Substitutions in a minibinder against holo-[acyl-carrier-protein] synthase

A lysine on a target helix stands out at this site: the starting binder packs against it, hydrogen-bonds to it and pairs with its charge. The target is bacterial holo-[acyl-carrier-protein] synthase, and its partner is a 79-residue minibinder.

Target sequence: MIHGIGIDMVAVSRMRDNIDQYGNNFASKILNDHELKEYESVSSPAHYLAKHFAAKEALTKALGTGFRDGISLKNISIHHETSGQPRIVCDGKTREIMSSIGIVSCHLSLSDEKDYAYACVVLEKTHAAGH

Starting binder: GDDDFDLARELLAQLKGRGILIFADEDDDEIIATIFLDDDDPDVTADIVKEVLAEMVDRGYDVEAYENDDYIRVIIRKR

Predicted structure:
């Protein structure tokens, strides 16, 4: 059963402008420590940030709870399978919230081009009795 | 339109001028801003942000704000 769908689009130029103005202080607000290590070695920091931010925003939209206490960008990680396929991994309070509402699957589609990054998230949950 | 949000953009720019990190998106209907809290003293940042958001409400905007440990998410609409 689909719990929700989230879509987000991020302009790469907006990420580049913030990187130019604030440096790694800006990136550290979006990325957790493991992602920051990857970020330091990528060929396009602005595309990396745009994709990660779009994916994390799409997840929060798919959850449909708004941006309540306990949903943190740092508890959401974008990982790549050996095939190159991206997936979302949640930890901390974000994982607890997802488990409490019965989310069993998180599907991510991620794309970028010169000017934009796009993310779509579909969340599936178990059929809940009594709702 | 875009002119309807000129004051809201100016108020967000005041926050940026105080060193507060903001990422904002805008369409015809609303501005959605992510206002990042200070890692060491988030209450100081939150107090400054809330003062500016109150000004937006006084100037006729509908403002919805959601806070977590890392940021305040703000949705600004023209009434």
């Amino acid at each position: 059963m689909i719990h929700g769908i989230g879509i987000d689009m991020v302009a790469v130029s907006r990420m580049r402008d913030n990187i130019d103005q604030y440096g790694n202080n800006f990136a550290s607000k979006i990325l957790n420590d493991h992602e920051l290590k990857e970020y330091e070695s990528v060929s396009s920091p602005a595309h990396y940030l745009a994709k990660h931010f779009a994916a994390k925003e799409a997840l929060t939209k798919a959850l449909g709870t708004g941006f309540r206490d306990g949903i943190s960008l740092k508890n959401i990680s974008i990982h790549h399978e050996t095939s190159g396929q991206p997936r979302i991994v949640c930890d901390g309070k974000t994982r607890e919230i997802m488990s409490s509402i019965g989310i069993v699957s998180c599907h991510l589609s991620l794309s970028d081009e010169k000017d934009y990054a796009y993310a779509c998230v579909v969340l599936e949950k178990t059929h809940a009795a009594g709702h | 339109g875009d002119d309807d949000f000129d004051l809201a953009r100016e108020l967000l720019a005041q926050l940026k001028g105080r060193g507060i990190l903001i990422f904002a998106d805008e369409d015809d209907d609303e501005i959605i801003a992510t206002i990042f809290l200070d890692d060491d003293d988030p209450d100081v940042t939150a107090d400054i942000v809330k003062e500016v958001l109150a000004e937006m409400v006084d100037r006729g905007y509908d403002v919805e704000a959601y806070e977590n440990d890392d940021y305040i998410r703000v949705i600004i609409r023209k009434r």

Every structure and verdict on binding here is computed, not measured. Residues belong to the binder unless marked as the target's, and each design is compared with the working design, the best so far.

Problem 1. Leu21, in a loop, rests against target Tyr22, Asn25 and Lys29, the lysine above, while Ile32 has no lasting contact. What does L21I+I32E do?

Solution. The pair is predicted to strengthen binding and becomes the working design. Ile21 also reaches target Phe26, Glu32 lies near the like-charged target Asp8, and Tyr66 and Tyr71 gain hydrogen bonds to target Glu57. Fuller hydrophobic packing may help, but neither substitution is tested alone.

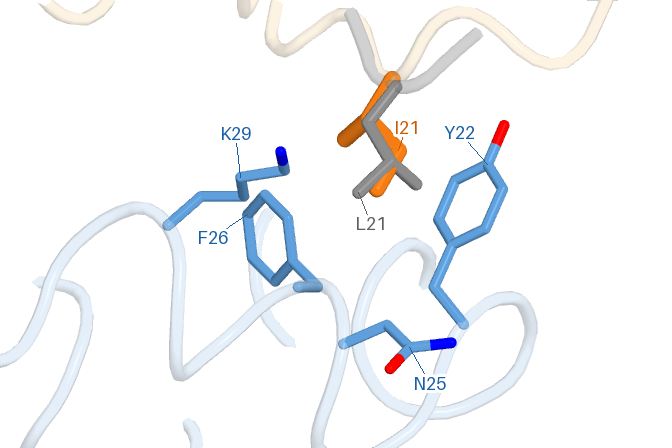
L21I, with the old side chain gray, the new one orange, and target Tyr22, Asn25, Phe26 and Lys29 blue. Each close-up shows one of several predicted models, with close polar atoms joined by dashes; the text follows the consensus of the predictions, so the two can differ.

Problem 2. Asp25, on the first strand, grazes target Met9, Ala11 and Arg14. Arg73, on the fourth, forms salt bridges with target Asp8 and Glu57 but sits near target Lys61. How does D25E+R73N fare?

Solution. Predicted binding holds level, so the working design stays. Both new side chains only brush the target. Relief from repulsion may offset the lost salt bridges.

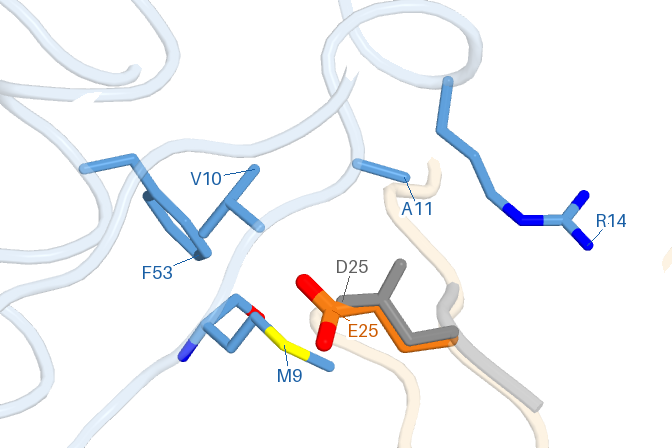
D25E beside target Met9, Val10, Ala11 and Arg14.

Problem 3. Lys16, in a helix, just reaches target Tyr22, and Glu32 neighbors target Asp8. What follows from K16L+E32Q?

Solution. This design is computed to be unfavorable and is dropped. It cannot be placed reliably on the target, so no contacts explain the loss.

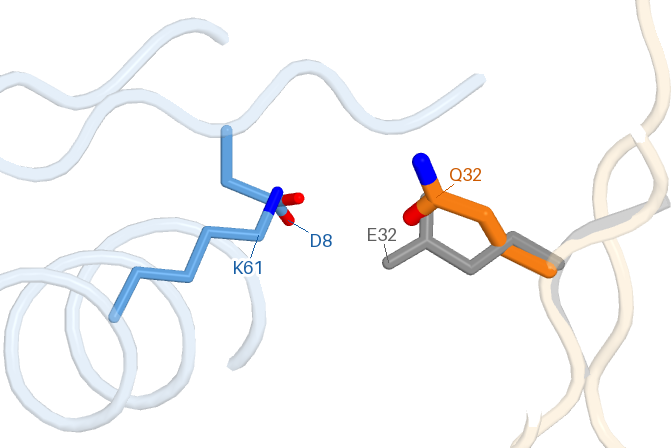
E32Q near target Asp8 and Lys61.

Problem 4. Glu32, on the second strand, still lies near target Asp8. What about E32A alone?

Solution. The computed effect is neutral, and Glu32 stays. Alanine makes no steady contact, and Tyr66 loses its bond to target Glu57. The glutamate seems dispensable, which hints that Ile21 mattered more in the first design.

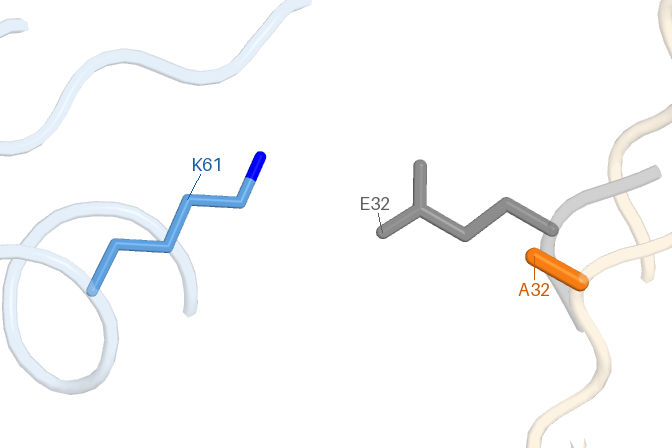
E32A near target Lys61.

Problem 5. Arg73 pairs with target Asp8 and Glu57, close to target Lys61. What happens with R73G?

Solution. Binding is predicted to stay about the same, and Arg73 is retained. Glycine has no lasting contact, so the arginine's attractions and repulsion may roughly cancel in this working design.

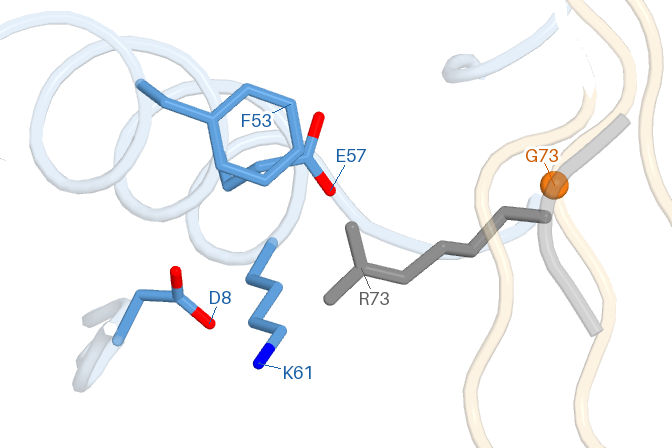
R73G with target Asp8, Phe53, Glu57 and Lys61.

Problem 6. Ala24 has a backbone hydrogen bond to target Arg14, and Phe36, on the second strand, leans on target Lys29 and Ile30. What does A24Q+F36E bring?

Solution. It is predicted to weaken binding greatly and is discarded. No dependable model of the complex emerges. Putting a charge where a ring covered nonpolar surface is a plausible cause, though the substitutions are not separated.

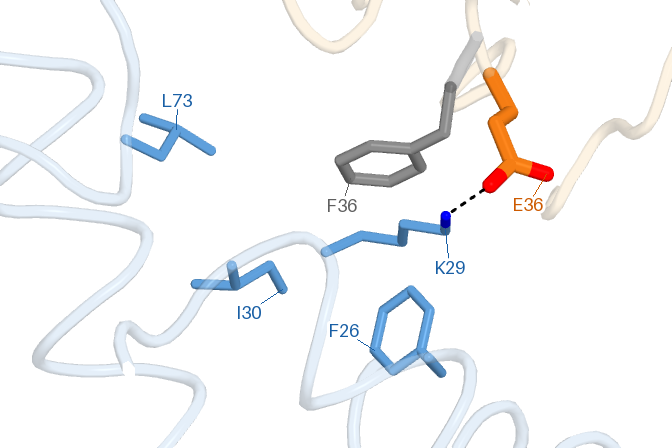
F36E among target Phe26, Lys29, Ile30 and Leu73.

Problem 7. Ala24 meets target Arg14 through its backbone. How does A24E compare?

Solution. Little changes in predicted binding, and alanine remains. Glu24 only skims target Arg14, with neither the backbone bond nor a salt bridge. Nearby opposite charges need not pair.

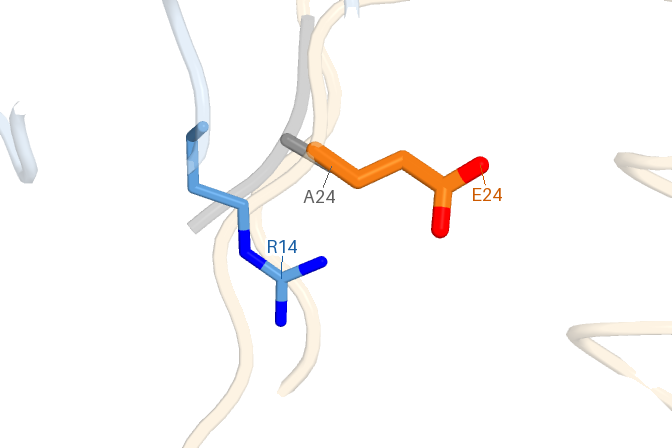
A24E beside target Arg14.

Problem 8. Asn68, in a loop, lies against target Ile71. What is the effect of N68F?

Solution. The substitution is computed to be highly favorable and is carried forward. Phe68 spans target Thr60 and Ile71, while Tyr71 gains packing against target Glu57 and a hydrogen bond to target Thr60. The ring probably covers nonpolar surface that the small amide leaves open.

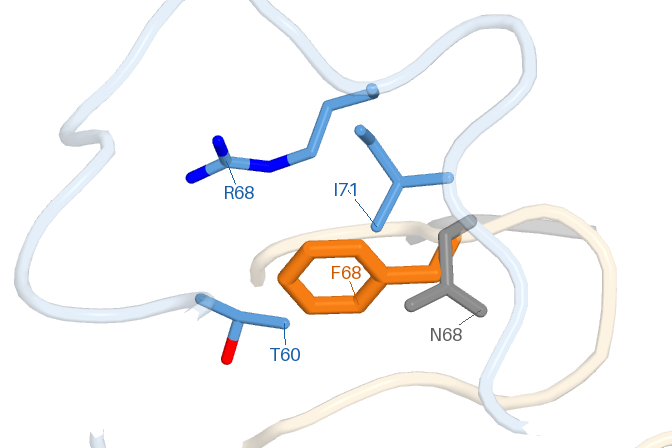
N68F with target Thr60, Arg68 and Ile71.

Problem 9. Asp25 now forms a salt bridge with target Arg14. What does the charge reversal D25R do?

Solution. It is predicted to strengthen binding and joins the working design. Arg25 pairs with target Asp8 and hydrogen-bonds to the backbone of target Met9. These contacts, made by a longer side chain, apparently outweigh the lost bridge and the nearby positive charge of target Lys61.

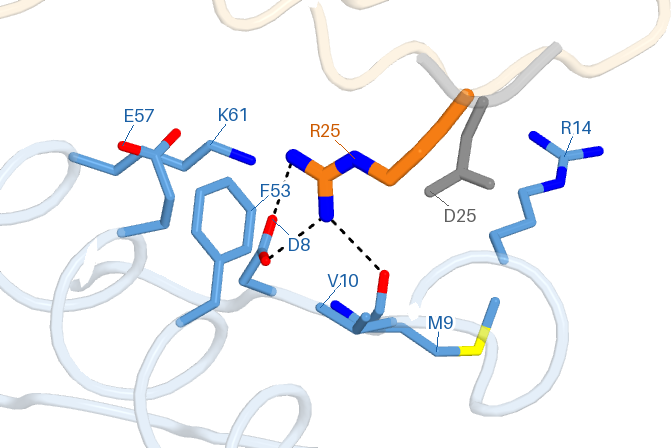
D25R with target Asp8, Met9, Arg14 and Lys61.

Problem 10. Tyr66 touches target Thr65. The binder's Asp69 lies along the target loop from Gly70 to Ser72, hydrogen-bonding to its backbone. What comes of Y66F+D69E?

Solution. The pair is computed to be neutral and is not kept. Phe66 holds the same contact, suggesting the hydroxyl is unnecessary. Glu69 loses its bond to target Gly70 but adds a backbone bond with target Arg68, perhaps an even trade.

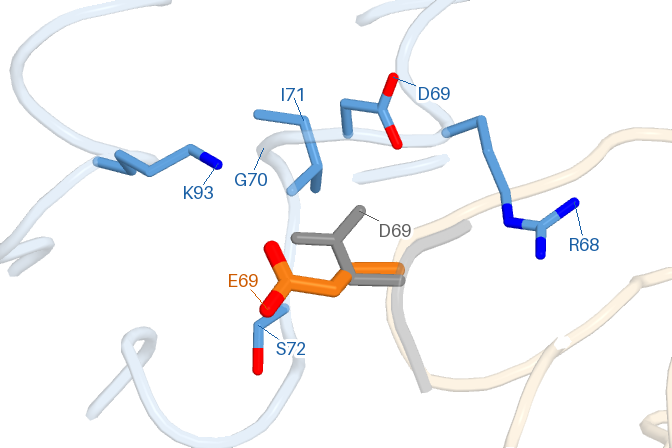
Binder D69E beside target Arg68, Asp69, Gly70, Ile71 and Ser72.

Problem 11. Glu26 has no steady partner, and Phe68 covers target Thr60 and Ile71. How does E26F+F68L turn out?

Solution. The pair is predicted to weaken binding and is set aside. The binder's Phe26 merely grazes target Arg14, and Leu68 keeps the ring's partners. Leucine may fill the space less well, but the contacts do not settle the cause.

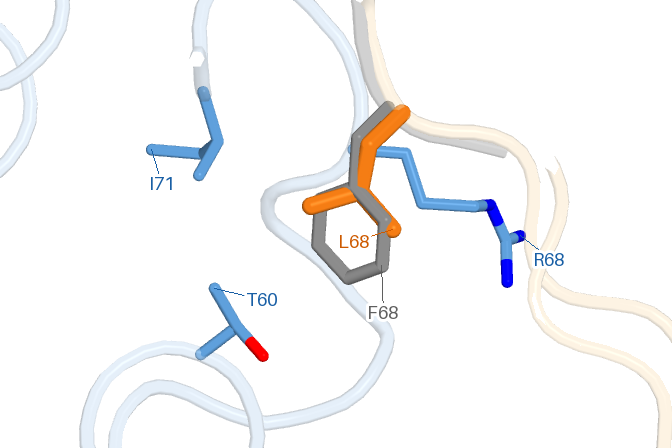
F68L with target Thr60, Arg68 and Ile71.

Problem 12. Arg25 engages target Asp8 and Met9, while Arg73 now contacts target Glu57, Thr60 and Lys61. What does R25I+R73Y do?

Solution. It is computed to be strongly unfavorable, so both arginines stay. The replacements scarcely reach the target, and Phe68 loses contact with target Thr60. Leaving the target's acidic patch without either positive partner is a likely reason.

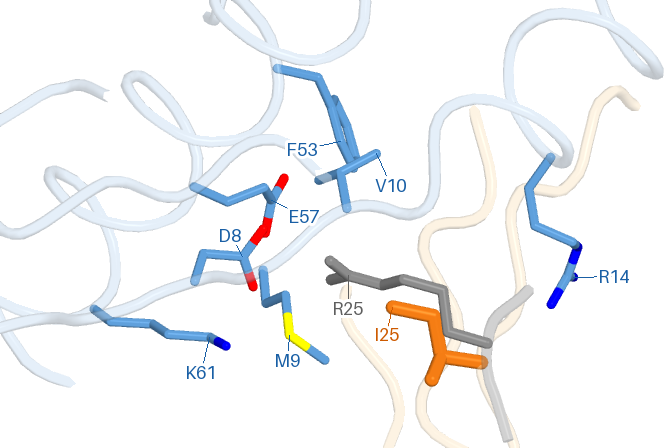
R25I with target Asp8, Met9, Arg14 and Glu57.

Problem 13. Arg25 bonds to target Asp8 and Met9, and Phe36 rests on target Lys29 and Ile30. What about R25H+F36V?

Solution. Predicted binding weakens sharply, and the design is dropped. His25 only brushes target Arg14, Val36 misses target Ile30, and Leu37 loses its backbone bond to target Lys29. Both replacements may be too short, though their shares of the loss are unknown.

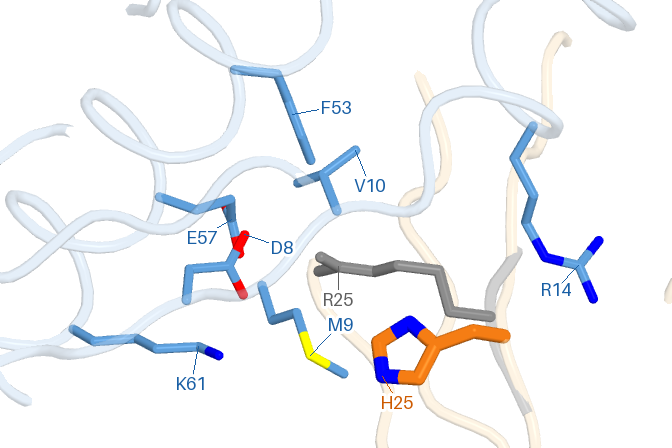
R25H near target Asp8, Met9, Val10 and Arg14.

Problem 14. Lys16 grazes target Tyr22. Tyr71, on the fourth strand, hydrogen-bonds to target Glu57 and Thr60 and packs against target Glu57 and Leu73. How does K16E+Y71H fare?

Solution. The pair is computed to be favorable and is adopted. Glu16 hydrogen-bonds to target Tyr22, while His71 keeps only target Leu73. Elsewhere, Ile22 bonds to target Asn18, Phe36 reaches target Phe26, and Asp39 pairs with target Lys74. The binder may settle more snugly, but neither substitution can take sole credit.

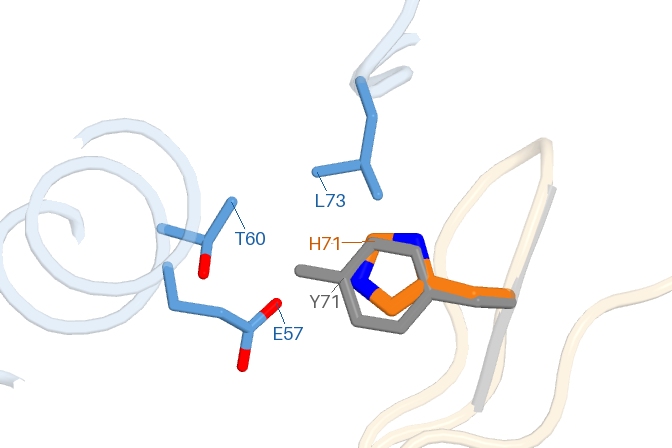
Y71H with target Glu57, Thr60 and Leu73.

Problem 15. Glu67 skims target Arg68, and Phe68 nestles against target Thr60, Arg68 and Ile71. What follows from E67D+F68Q?

Solution. Binding is predicted to weaken, so the working design stands. Asp67 makes only glancing contacts, and Gln68 retains just target Ile71. This fits the idea that an amide covers the patch less well than a ring.

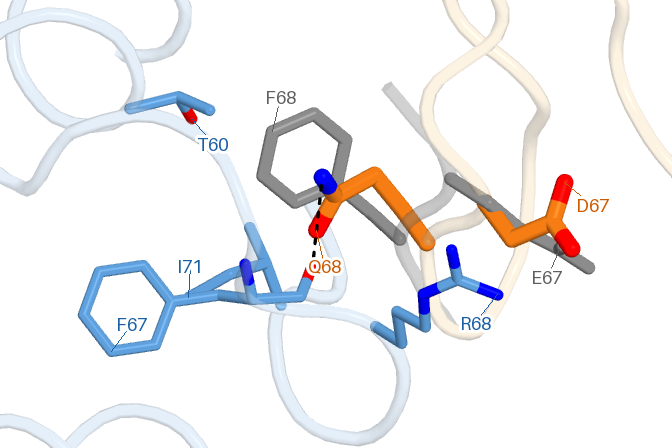
E67D+F68Q with target Thr60, Phe67, Arg68 and Ile71.

Problem 16. Asp39, in a loop, forms salt bridges with target Lys29 and Lys74. What does D39P do?

Solution. Proline is computed to be unfavorable and is not kept. It hardly reaches target Lys29, and the missing charge probably explains the loss, although a stiffer loop could contribute.

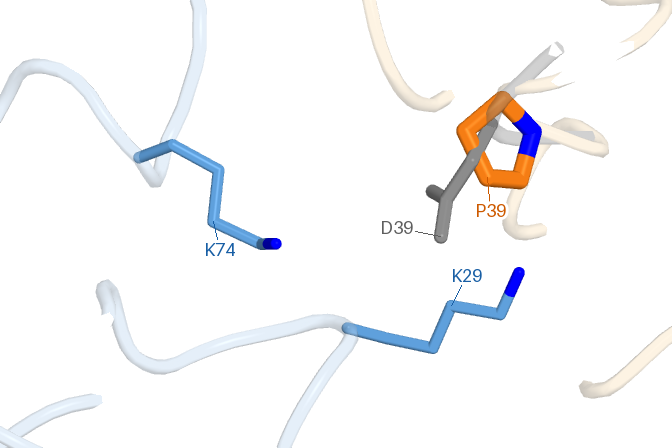
D39P beside target Lys29 and Lys74.

Problem 17. Ile22 bonds through its backbone to target Asn18, and Arg73 contacts target Glu57, Thr60 and Lys61. How does I22R+R73N compare?

Solution. The design is predicted to weaken binding and is set aside. Arg22 keeps the backbone bond, Asn73 only hydrogen-bonds to target Glu57, and Ala24 loses its bond to target Arg14. Since removing Arg73 is tolerated in the second and fifth designs, Arg22 may disturb the strand, or Arg73 may matter more now.

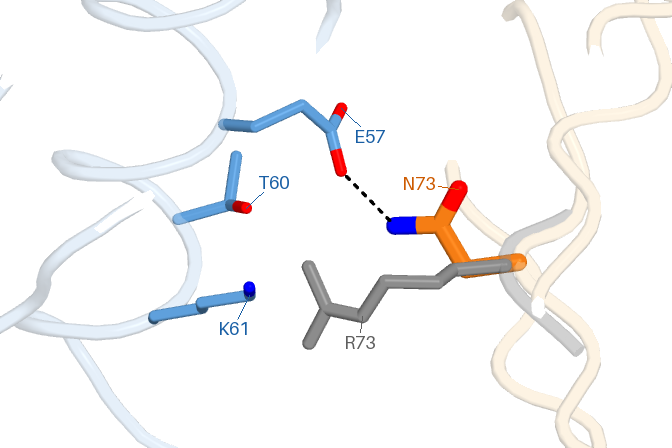
R73N with target Glu57, Thr60 and Lys61.

The best design overall carries K16E+L21I+D25R+I32E+N68F+Y71H. It is predicted to bind far more strongly than the start, with a confidently modelled interface.

Final binder: GDDDFDLARELLAQLEGRGIIIFAREDDDEIEATIFLDDDDPDVTADIVKEVLAEMVDRGYDVEAYEFDDHIRVIIRKR

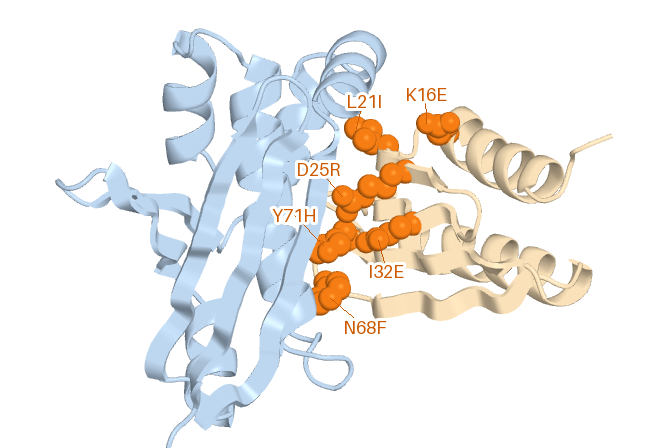
The final complex, with the target pale blue, the binder pale orange and the substituted side chains as orange spheres.

For this target, the predictions most clearly favor an aromatic ring at binder position 68, over target Thr60 and Ile71; a long positive side chain at 25, reaching target Asp8; and an acid at 39, pairing with target Lys29 and Lys74. They also favor hydrophobic Ile21 and Phe36 around target Phe26 and Lys29, and Glu16 together with His71, though that evidence comes from paired substitutions. Phe23, never varied, packs broadly around target Met15 and Phe53, flanked by backbone hydrogen bonds from positions 22 and 24.

Positions 24, 32, 66 and 69 tolerate some change, as does 73 in an early working design. The computed results argue against smaller or polar residues at 36 and 68, proline at 39, and shortening Arg25, especially when other contacts are given up at the same time.